User: The target is a cytoplasmic protein from Bacillales, or possibly one domain of it: MKKLLASCATFALFASFAVGCDVSSPSKLGTEEYYVQIQGEGEIKDNERVYTLPTYDKDGDEKKVTFTSKKPNNEKMKESAFLRLYIKQEDEKKTDIPNTEVKSYEEVQKADLPAKTKEKLGVK

The starting antibody Fv is: VH: DVKLQESGGGLVQPGGSLKLSCAASGFTFSSYSMSWVRQTPEKRLEWVAYIRYDGAKTYYPDTVKGRFTISRDNAKNTLYLQMNSLKEDTAMYYCARSPEGTLEPSPFEVWGAGTTVTVSS VL: DIQMTQSPSSLSASLGGKVTITCKASQDIVIFLAWYQHKPGKGPRLLIHYVNKLAPGIPSRFSGSGSGRDYSFSISNLEPEDIATYYCLQYLSGATFGGGTKLEIK

Backbone model:
Amino acid sequence: MKKLLASCATFALFASFAVGCDVSSPSKLGTEEYYVQIQGEGEIKDNERVYTLPTYDKDGDEKKVTFTSKKPNNEKMKESAFLRLYIKQEDEKKTDIPNTEVKSYEEVQKADLPAKTKEKLGVK
Amino acid sequence: DVKLQESGGGLVQPGGSLKLSCAASGFTFSSYSMSWVRQTPEKRLEWVAYIRYDGAKTYYPDTVKGRFTISRDNAKNTLYLQMNSLKEDTAMYYCARSPEGTLEPSPFEVWGAGTTVTVSS
Amino acid sequence: DIQMTQSPSSLSASLGGKVTITCKASQDIVIFLAWYQHKPGKGPRLLIHYVNKLAPGIPSRFSGSGSGRDYSFSISNLEPEDIATYYCLQYLSGATFGGGTKLEIK
Repeated sequence: MKKLLASCATFALFASFAVGCDVSSPSKLGTEEYYVQIQGEGEIKDNERVYTLPTYDKDGDEKKVTFTSKKPNNEKMKESAFLRLYIKQEDEKKTDIPNTEVKSYEEVQKADLPAKTKEKLGVK
Repeated sequence: DVKLQESGGGLVQPGGSLKLSCAASGFTFSSYSMSWVRQTPEKRLEWVAYIRYDGAKTYYPDTVKGRFTISRDNAKNTLYLQMNSLKEDTAMYYCARSPEGTLEPSPFEVWGAGTTVTVSS
Repeated sequence: DIQMTQSPSSLSASLGGKVTITCKASQDIVIFLAWYQHKPGKGPRLLIHYVNKLAPGIPSRFSGSGSGRDYSFSISNLEPEDIATYYCLQYLSGATFGGGTKLEIK
């Protein structure tokens, strides 16, 4: 579900609570959710650890995504860990290379993966 | 039985135009992104166009950008390639299907038998 | 634009033997590498994607390996049906094929 830009305090004050409103961090606004299973060690670029991996949305659609790890001391992410990536929505007028700007990510558990995403990742 | 059948190839003069078609059967066409790939007389393979399963995104390499237009008609299960300003474009042209739900040019898992385009004076 | 340099351009080997073909990318392509078989009169056939994952129905005598910029493809226990031209493909950005390797079996 697309996020609505709104303050949770504003929603509470109006006694109107929009079902499905996600008021998480602002970095998730205007994004789509993609899921990845960490594989390999990534690559060190400009003192940051960078991963480029296939990712899948809830419908199983695949996008190749490059993202920077936020682990301290450039530590490797645990292989087989799952992340939810918040990727900037594509501009409909753009007809060249797909937009893969990652706004943020969070670690998730296998149980948090959508059903089609589990299929594409090859997990049960 | 998944099948891709290209047609519309032929002999054309430099600067001319030609439209290729690819008829798809045996699968849900509207769920699959499609591409055109060509093989030159030197036996090199070159990807030349991609269209997303919903028709909303297309990608081209620089060698054909602005001259070639990929399109699809999901109601007719048909993929097209409009080729304009033909020059060094002699090749066997293949229609190719990517894995279900791909959003970018991706490995071409199903191919047709191809149709030949010859550009000569 | 990512370029793929494939070696050798041709090779000859005996039935039951093993061959190895290599591709070098102009930049790191991570895991976005596939291998194709192409026989005259037919469309190419996907053998391997993501470096080392066999496509459905492809026998295990086909294998792939590599990382970064350097990738290898091997066929073991060569059979007469393996006479073909083989291509690598990068699909990290756009799609770029290697120049091909024509395999003959003596």

Where does it sit on the target?

Model: Nothing here has been made or measured, so every structure and binding effect is a prediction. Numbering runs sequentially along each chain; binder residues carry VH or VL, and the rest are the target's.

CDR-H3 lies along the strand holding D61, E62, K63 and K64, making backbone hydrogen bonds. CDR-L1 covers T52, L53 and P54, while CDR-H2 reaches D61 and the loop around T95. This design is our first template, and any step that improves on the template replaces it.

User: What does VH E104→D/VL Y91→F do?

Model: VH E104 rests against K63, K64 and P98, with a salt bridge to K64 and a hydrogen bond to its backbone. VL Y91 bonds to K64 through its own backbone. With both mutations, predicted affinity increases, and they enter the template.

The shorter aspartate gives up P98 but keeps the other interactions, and VL F91 keeps the backbone bond, which needs no hydroxyl. The contacts do not explain the gain, and neither mutation can be credited alone.

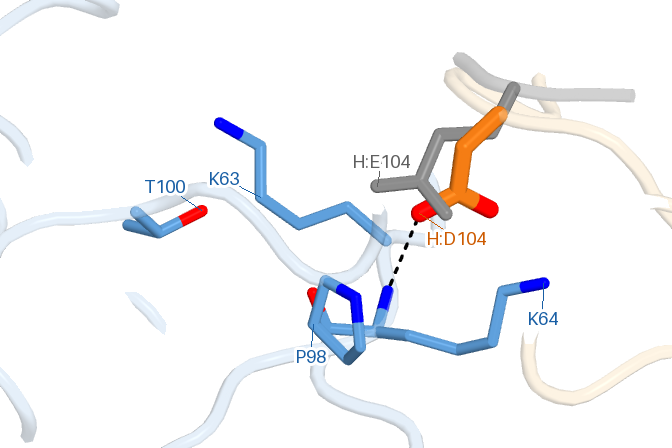
VH E104→D near K63, K64 and P98, with the old side chain gray, the new one orange and target residues blue. These views use one predicted model apiece and draw its polar contacts as dashes; only those that persist from model to model count as bonds in the text.

User: What about VH L103→I?

Model: The leucine touches Y34, D61, E62 and K63, and pairs backbone to backbone with E62. The isoleucine variant is much less likely to bind, by the model, so the leucine stays.

No reliable pose emerges, which leaves the cause uncertain. Isoleucine branches closer to the backbone, and that may suit the loop poorly in this particular template.

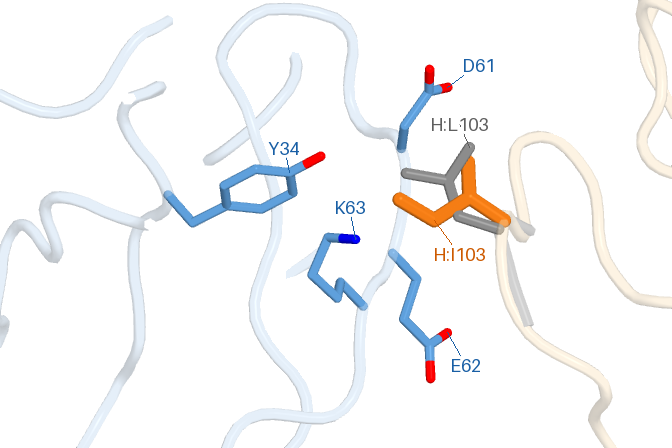
VH L103→I with Y34, D61, E62 and K63.

User: And VH G101→R?

Model: The glycine's only link is a backbone hydrogen bond with E62. The arginine variant is predicted to bind more tightly and becomes the template.

It keeps that bond, lies against G60 and D61, hydrogen-bonds to the backbone of D59 and forms a salt bridge with D61. The gain probably comes from placing a long, positive side chain on an acidic stretch while preserving the backbone pairing.

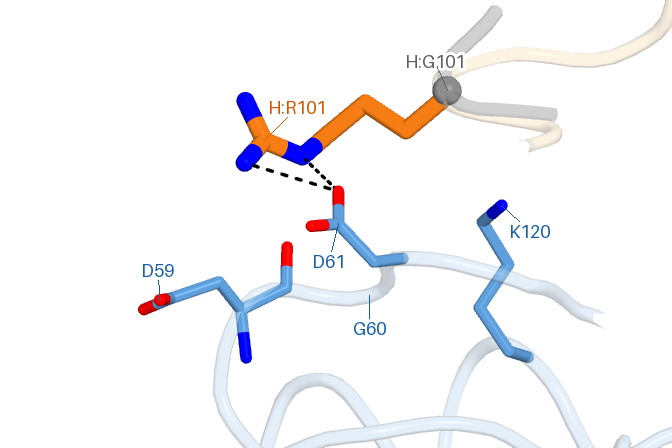
VH G101→R beside D59, G60, D61 and K120.

User: How does VH L103→F fare?

Model: In the current template, the leucine contacts D61, E62 and K63. Predicted affinity decreases sharply with phenylalanine, and it is not kept.

The backbone bond with E62 survives, but the ring packs only against K63. The hydrogen bonds from VH Y53 to D61 and from VH E100 to K120 disappear, although VL L92 gains one to K64. A bulky ring here seems to disturb its neighbors.

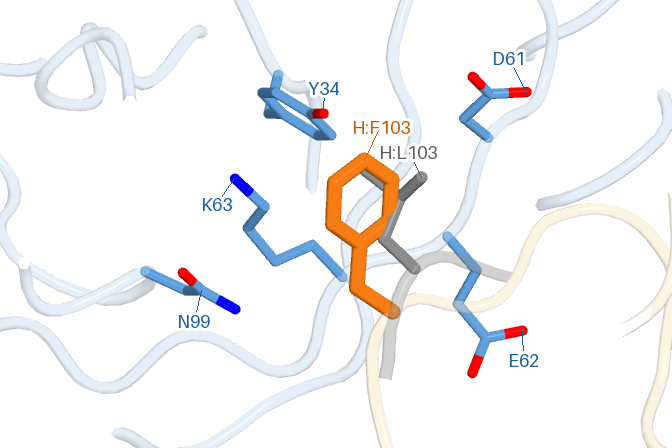
VH L103→F among Y34, D61, E62, K63 and N99.

User: On the light chain, what happens with VL F32→V?

Model: The phenylalanine spans T52, L53, P54 and K64. Swapping it for valine is computed to be strongly unfavorable, so the template stands.

Valine reaches just T52 and K64. VL I31 also loses P54, and VL Y50 loses its hydrogen bond to E62. New VH contacts with E92, D96 and I97 do not compensate. Valine is probably too small to cover this patch.

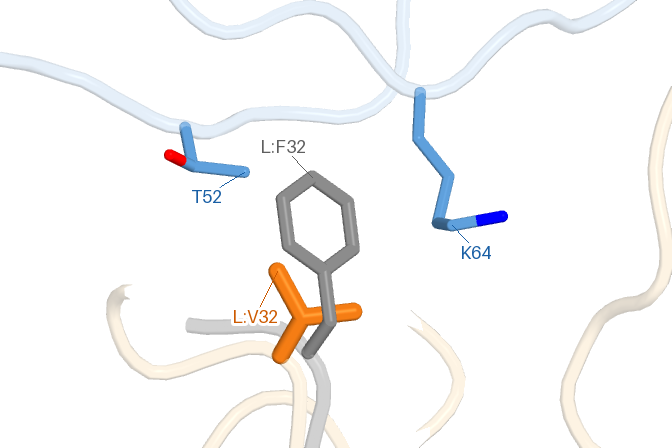
VL F32→V with T52 and K64, the old binder laid onto the new pose.

User: What does VH Y53→S do?

Model: The tyrosine leans on D61 and hydrogen-bonds to it. With serine, the design is predicted to bind far more weakly, and the tyrosine remains.

Serine makes no lasting contact with the target, and the salt bridge from VH D104 to K64 is lost too. Serine has a hydroxyl, but apparently lacks the reach to bring it to D61.

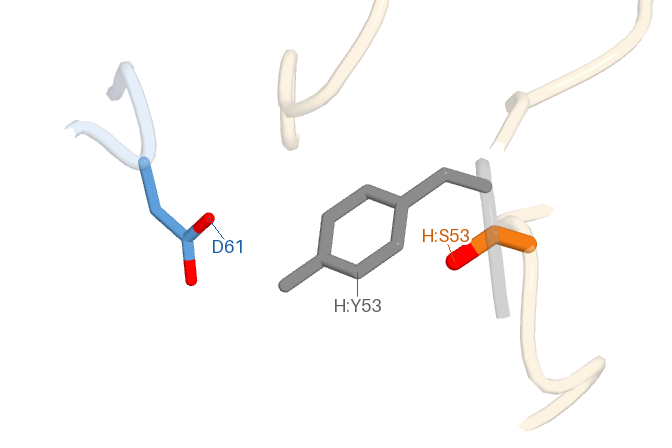
VH Y53→S and the target's D61.

User: What about VH T102→K?

Model: The threonine sits against E62. The lysine variant is far less likely to bind, by the model, and is dropped.

The model finds no dependable placement for it, so contacts cannot supply a reason. A long side chain may be hard to accommodate here, even with an opposite charge nearby.

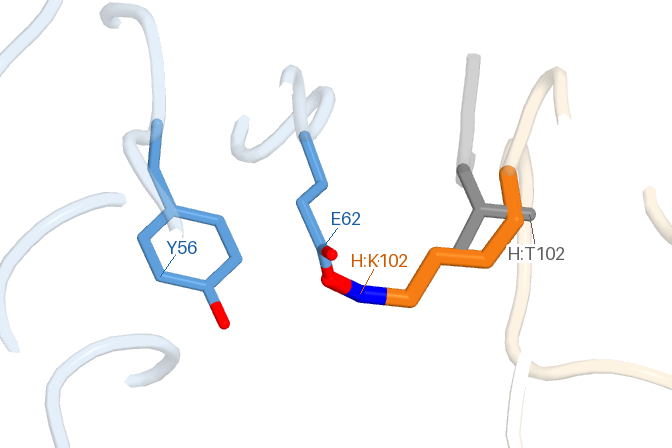
VH T102→K near Y56 and E62.

User: And VH L103→S?

Model: This replaces the leucine lying along D61, E62 and K63 with a small polar residue. Predicted affinity decreases greatly, so the template is unchanged.

Serine retains the backbone bond with E62 and touches K63, but the pose shifts. Hydrogen bonds from VH Y53 to D61, VH E100 to K120 and VH R101 to D59 all go. Some nonpolar bulk is likely needed to seat the loop.

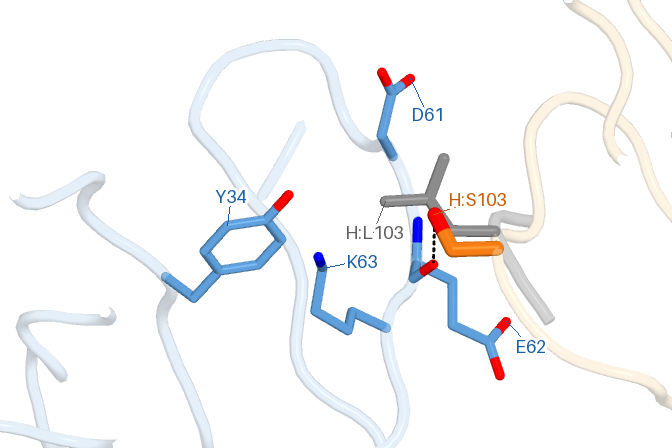
VH L103→S with Y34, D61, E62 and K63.

User: How does VH T58→S/L103→F compare?

Model: VH T58 only grazes T95, while VH L103 contacts D61 through K63. The pair is computed to be highly unfavorable and is discarded.

VH S58 has no stable contact. The phenylalanine keeps the leucine's partners this time, but VH R101 loses D59 and G60, and VH D104 loses its salt bridge. VH L103→F already fares badly alone, so this step says little about the serine except that it offers no rescue.

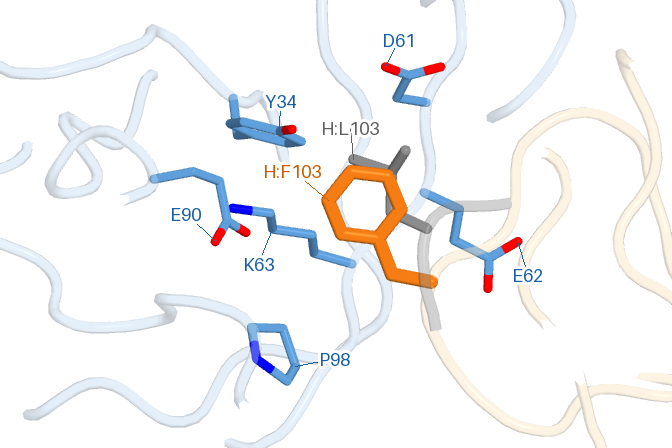
VH L103→F, from the paired step, with Y34, D61, E62, K63, E90 and P98.

User: What happens with VL F32→W?

Model: Here the ring covering T52, L53, P54 and K64 grows larger. The design is predicted to bind much more weakly, and phenylalanine stays.

Tryptophan touches the same residues and adds a hydrogen bond to the backbone of T52. However, VH D104 loses its packing and salt bridge with K64, and VH P105 loses its bond to that lysine. The larger ring may crowd the place where both chains meet K64. Together with the valine result, this suggests a narrow size preference.

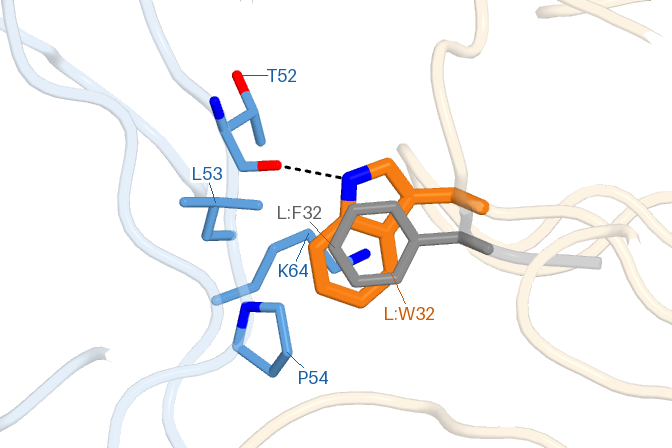
VL F32→W against T52, L53, P54 and K64.

User: And VL V30→L?

Model: The valine just brushes T52 in this template. Leucine is computed to be unfavorable, though less severely than the VL F32 mutations, and is not adopted.

It packs against E43 and T52, and VL L92 gains a backbone bond to K64, while VH D104 loses its salt bridge. Nonpolar bulk beside the charged E43 may be a poor trade, but the cause is unclear.

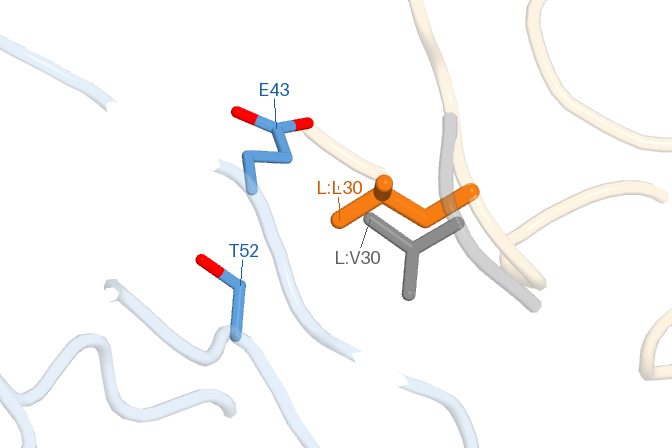
VL V30→L beside E43 and T52.

User: What does VH L103→I do on the current template?

Model: The leucine contacts D61, E62 and K63, now with VH R101 nearby. Predicted affinity increases, and isoleucine joins the template.

It packs against D61 and K63 and preserves the backbone bond with E62. VH D104 gains contact with K63 and I97, VH Y59 moves from D96 to I97, and VH R101 loses G60. The only difference from the earlier isoleucine variant is VH G101→R, so the arginine may steady the loop enough for the branched side chain to fit. That inference is tentative, since the earlier variant has no reliable pose.

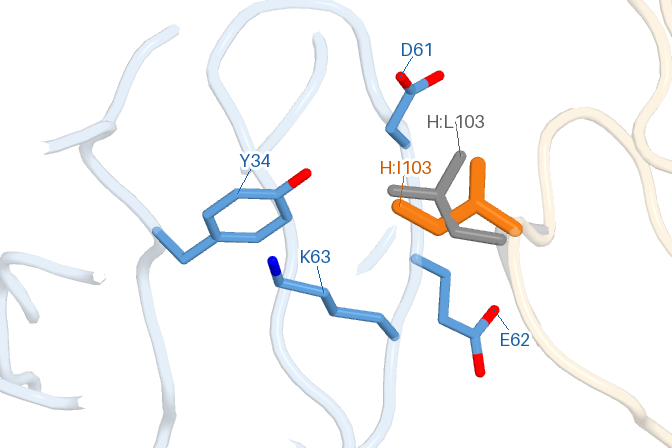
VH L103→I, in the template carrying VH R101, with Y34, D61, E62 and K63.

User: What about VH K57→Y/T102→S?

Model: VH K57 lightly touches E90, D91, E92 and T95, and VH T102 rests on E62. The double mutant is much less likely to bind, by the model, and is set aside.

The tyrosine lies against E92, and the serine hardly reaches E62. VH Y59 loses I97, and VH D104 loses K63. Removing a positive charge near an acidic loop could hurt, as could losing threonine's methyl group, but the effects cannot be separated.

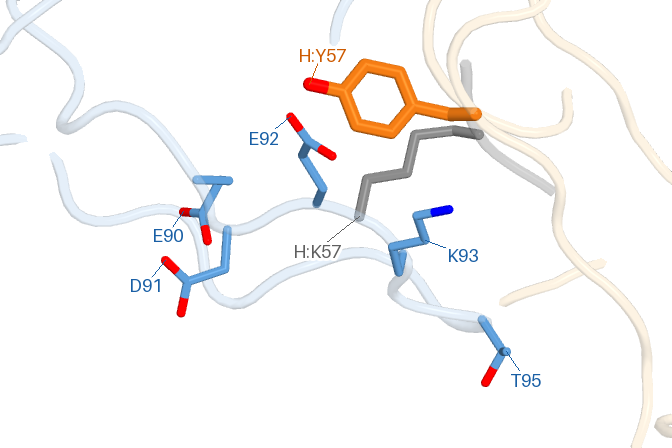
VH K57→Y, from the step with VH T102→S, near E90, D91, E92, K93 and T95.

User: And VH K57→Y/P105→F?

Model: The lysine skims that same loop, and VH P105 bonds to K64 through its backbone. Predicted affinity decreases steeply, so neither mutation is carried forward.

The tyrosine hydrogen-bonds to E90 and contacts K94 and T95, while the phenylalanine keeps the K64 bond. But a salt bridge from VH R52 to E90 disappears, and VH Y59 and VH D104 both lose I97. The tyrosine may displace that salt bridge, or CDR-H3 may need proline's rigidity. VH K57→Y is suspect in both pairs but never appears alone.

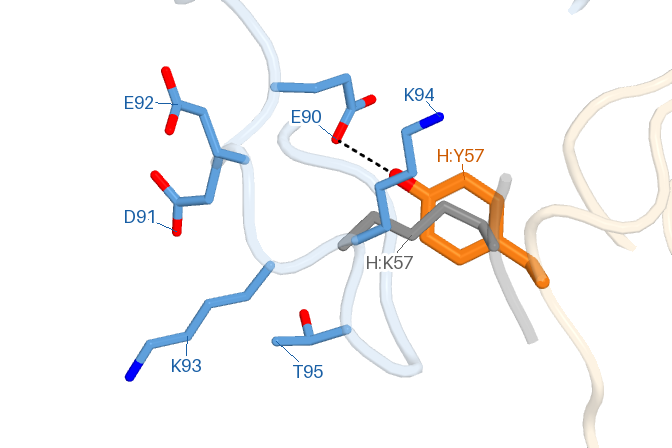
VH K57→Y, from the step with VH P105→F, near E90, D91, E92, K93, K94 and T95.

User: What does VH Y53→K do?

Model: The tyrosine both packs against D61 and hydrogen-bonds to it. The lysine variant is predicted to bind far more weakly, and the template holds.

Lysine forms a salt bridge with D61 but loses the packing, while VH D104 loses I97 and VL L92 loses P98. Since serine also fares badly, the position probably needs the ring as well as a polar tip.

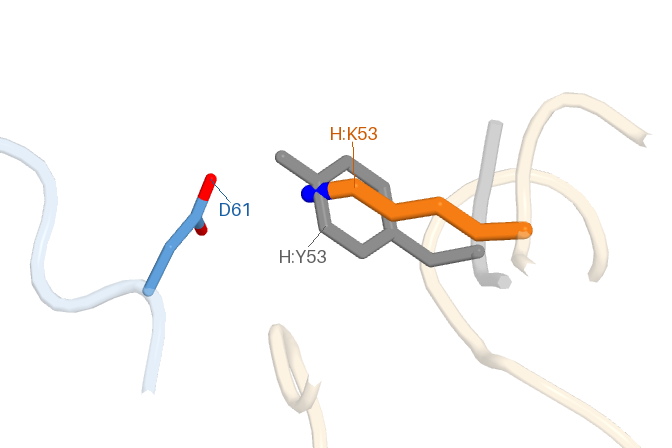
VH Y53→K beside D61.

User: Which design comes out best, and what does this target want?

Model: The best carries VH G101→R/L103→I/E104→D and VL Y91→F, and is predicted to bind much more tightly than the start, with a confidently modelled interface.

Its sequence is: VH: DVKLQESGGGLVQPGGSLKLSCAASGFTFSSYSMSWVRQTPEKRLEWVAYIRYDGAKTYYPDTVKGRFTISRDNAKNTLYLQMNSLKEDTAMYYCARSPERTIDPSPFEVWGAGTTVTVSS VL: DIQMTQSPSSLSASLGGKVTITCKASQDIVIFLAWYQHKPGKGPRLLIHYVNKLAPGIPSRFSGSGSGRDYSFSISNLEPEDIATYYCLQFLSGATFGGGTKLEIK

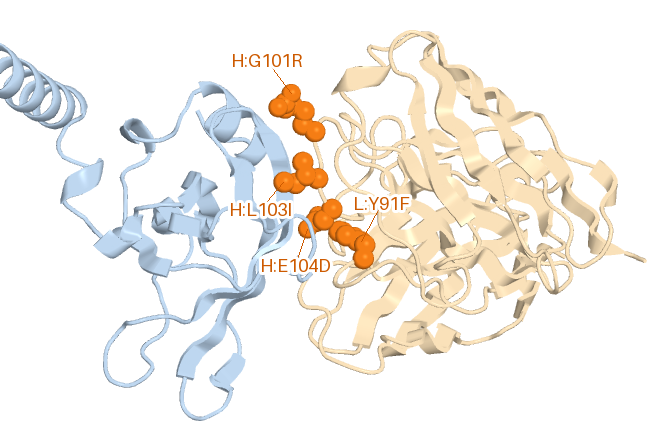
The final complex, with the target pale blue, the binder pale orange and side chains that differ from the start as orange spheres.

The predictions favor a CDR-H3 that follows the D61–K64 strand through backbone hydrogen bonds. Around D61, they favor arginine at VH 101 and tyrosine at VH 53. VH 103 wants a medium aliphatic side chain, with isoleucine preferred only once the arginine is present. Over T52–P54 and K64, phenylalanine at VL 32 suits better than a smaller or larger residue. VH D104 and VL F91, both engaging K64, are favored as a pair.

The predictions argue against a ring or serine at VH 103, extra bulk at VL 30, and lysine at VH 53 or VH 102 despite the nearby acids. More tentatively, they favor keeping VH K57 and VH P105. A new contact is a poor bargain when it disturbs the surrounding hold on D61–K64.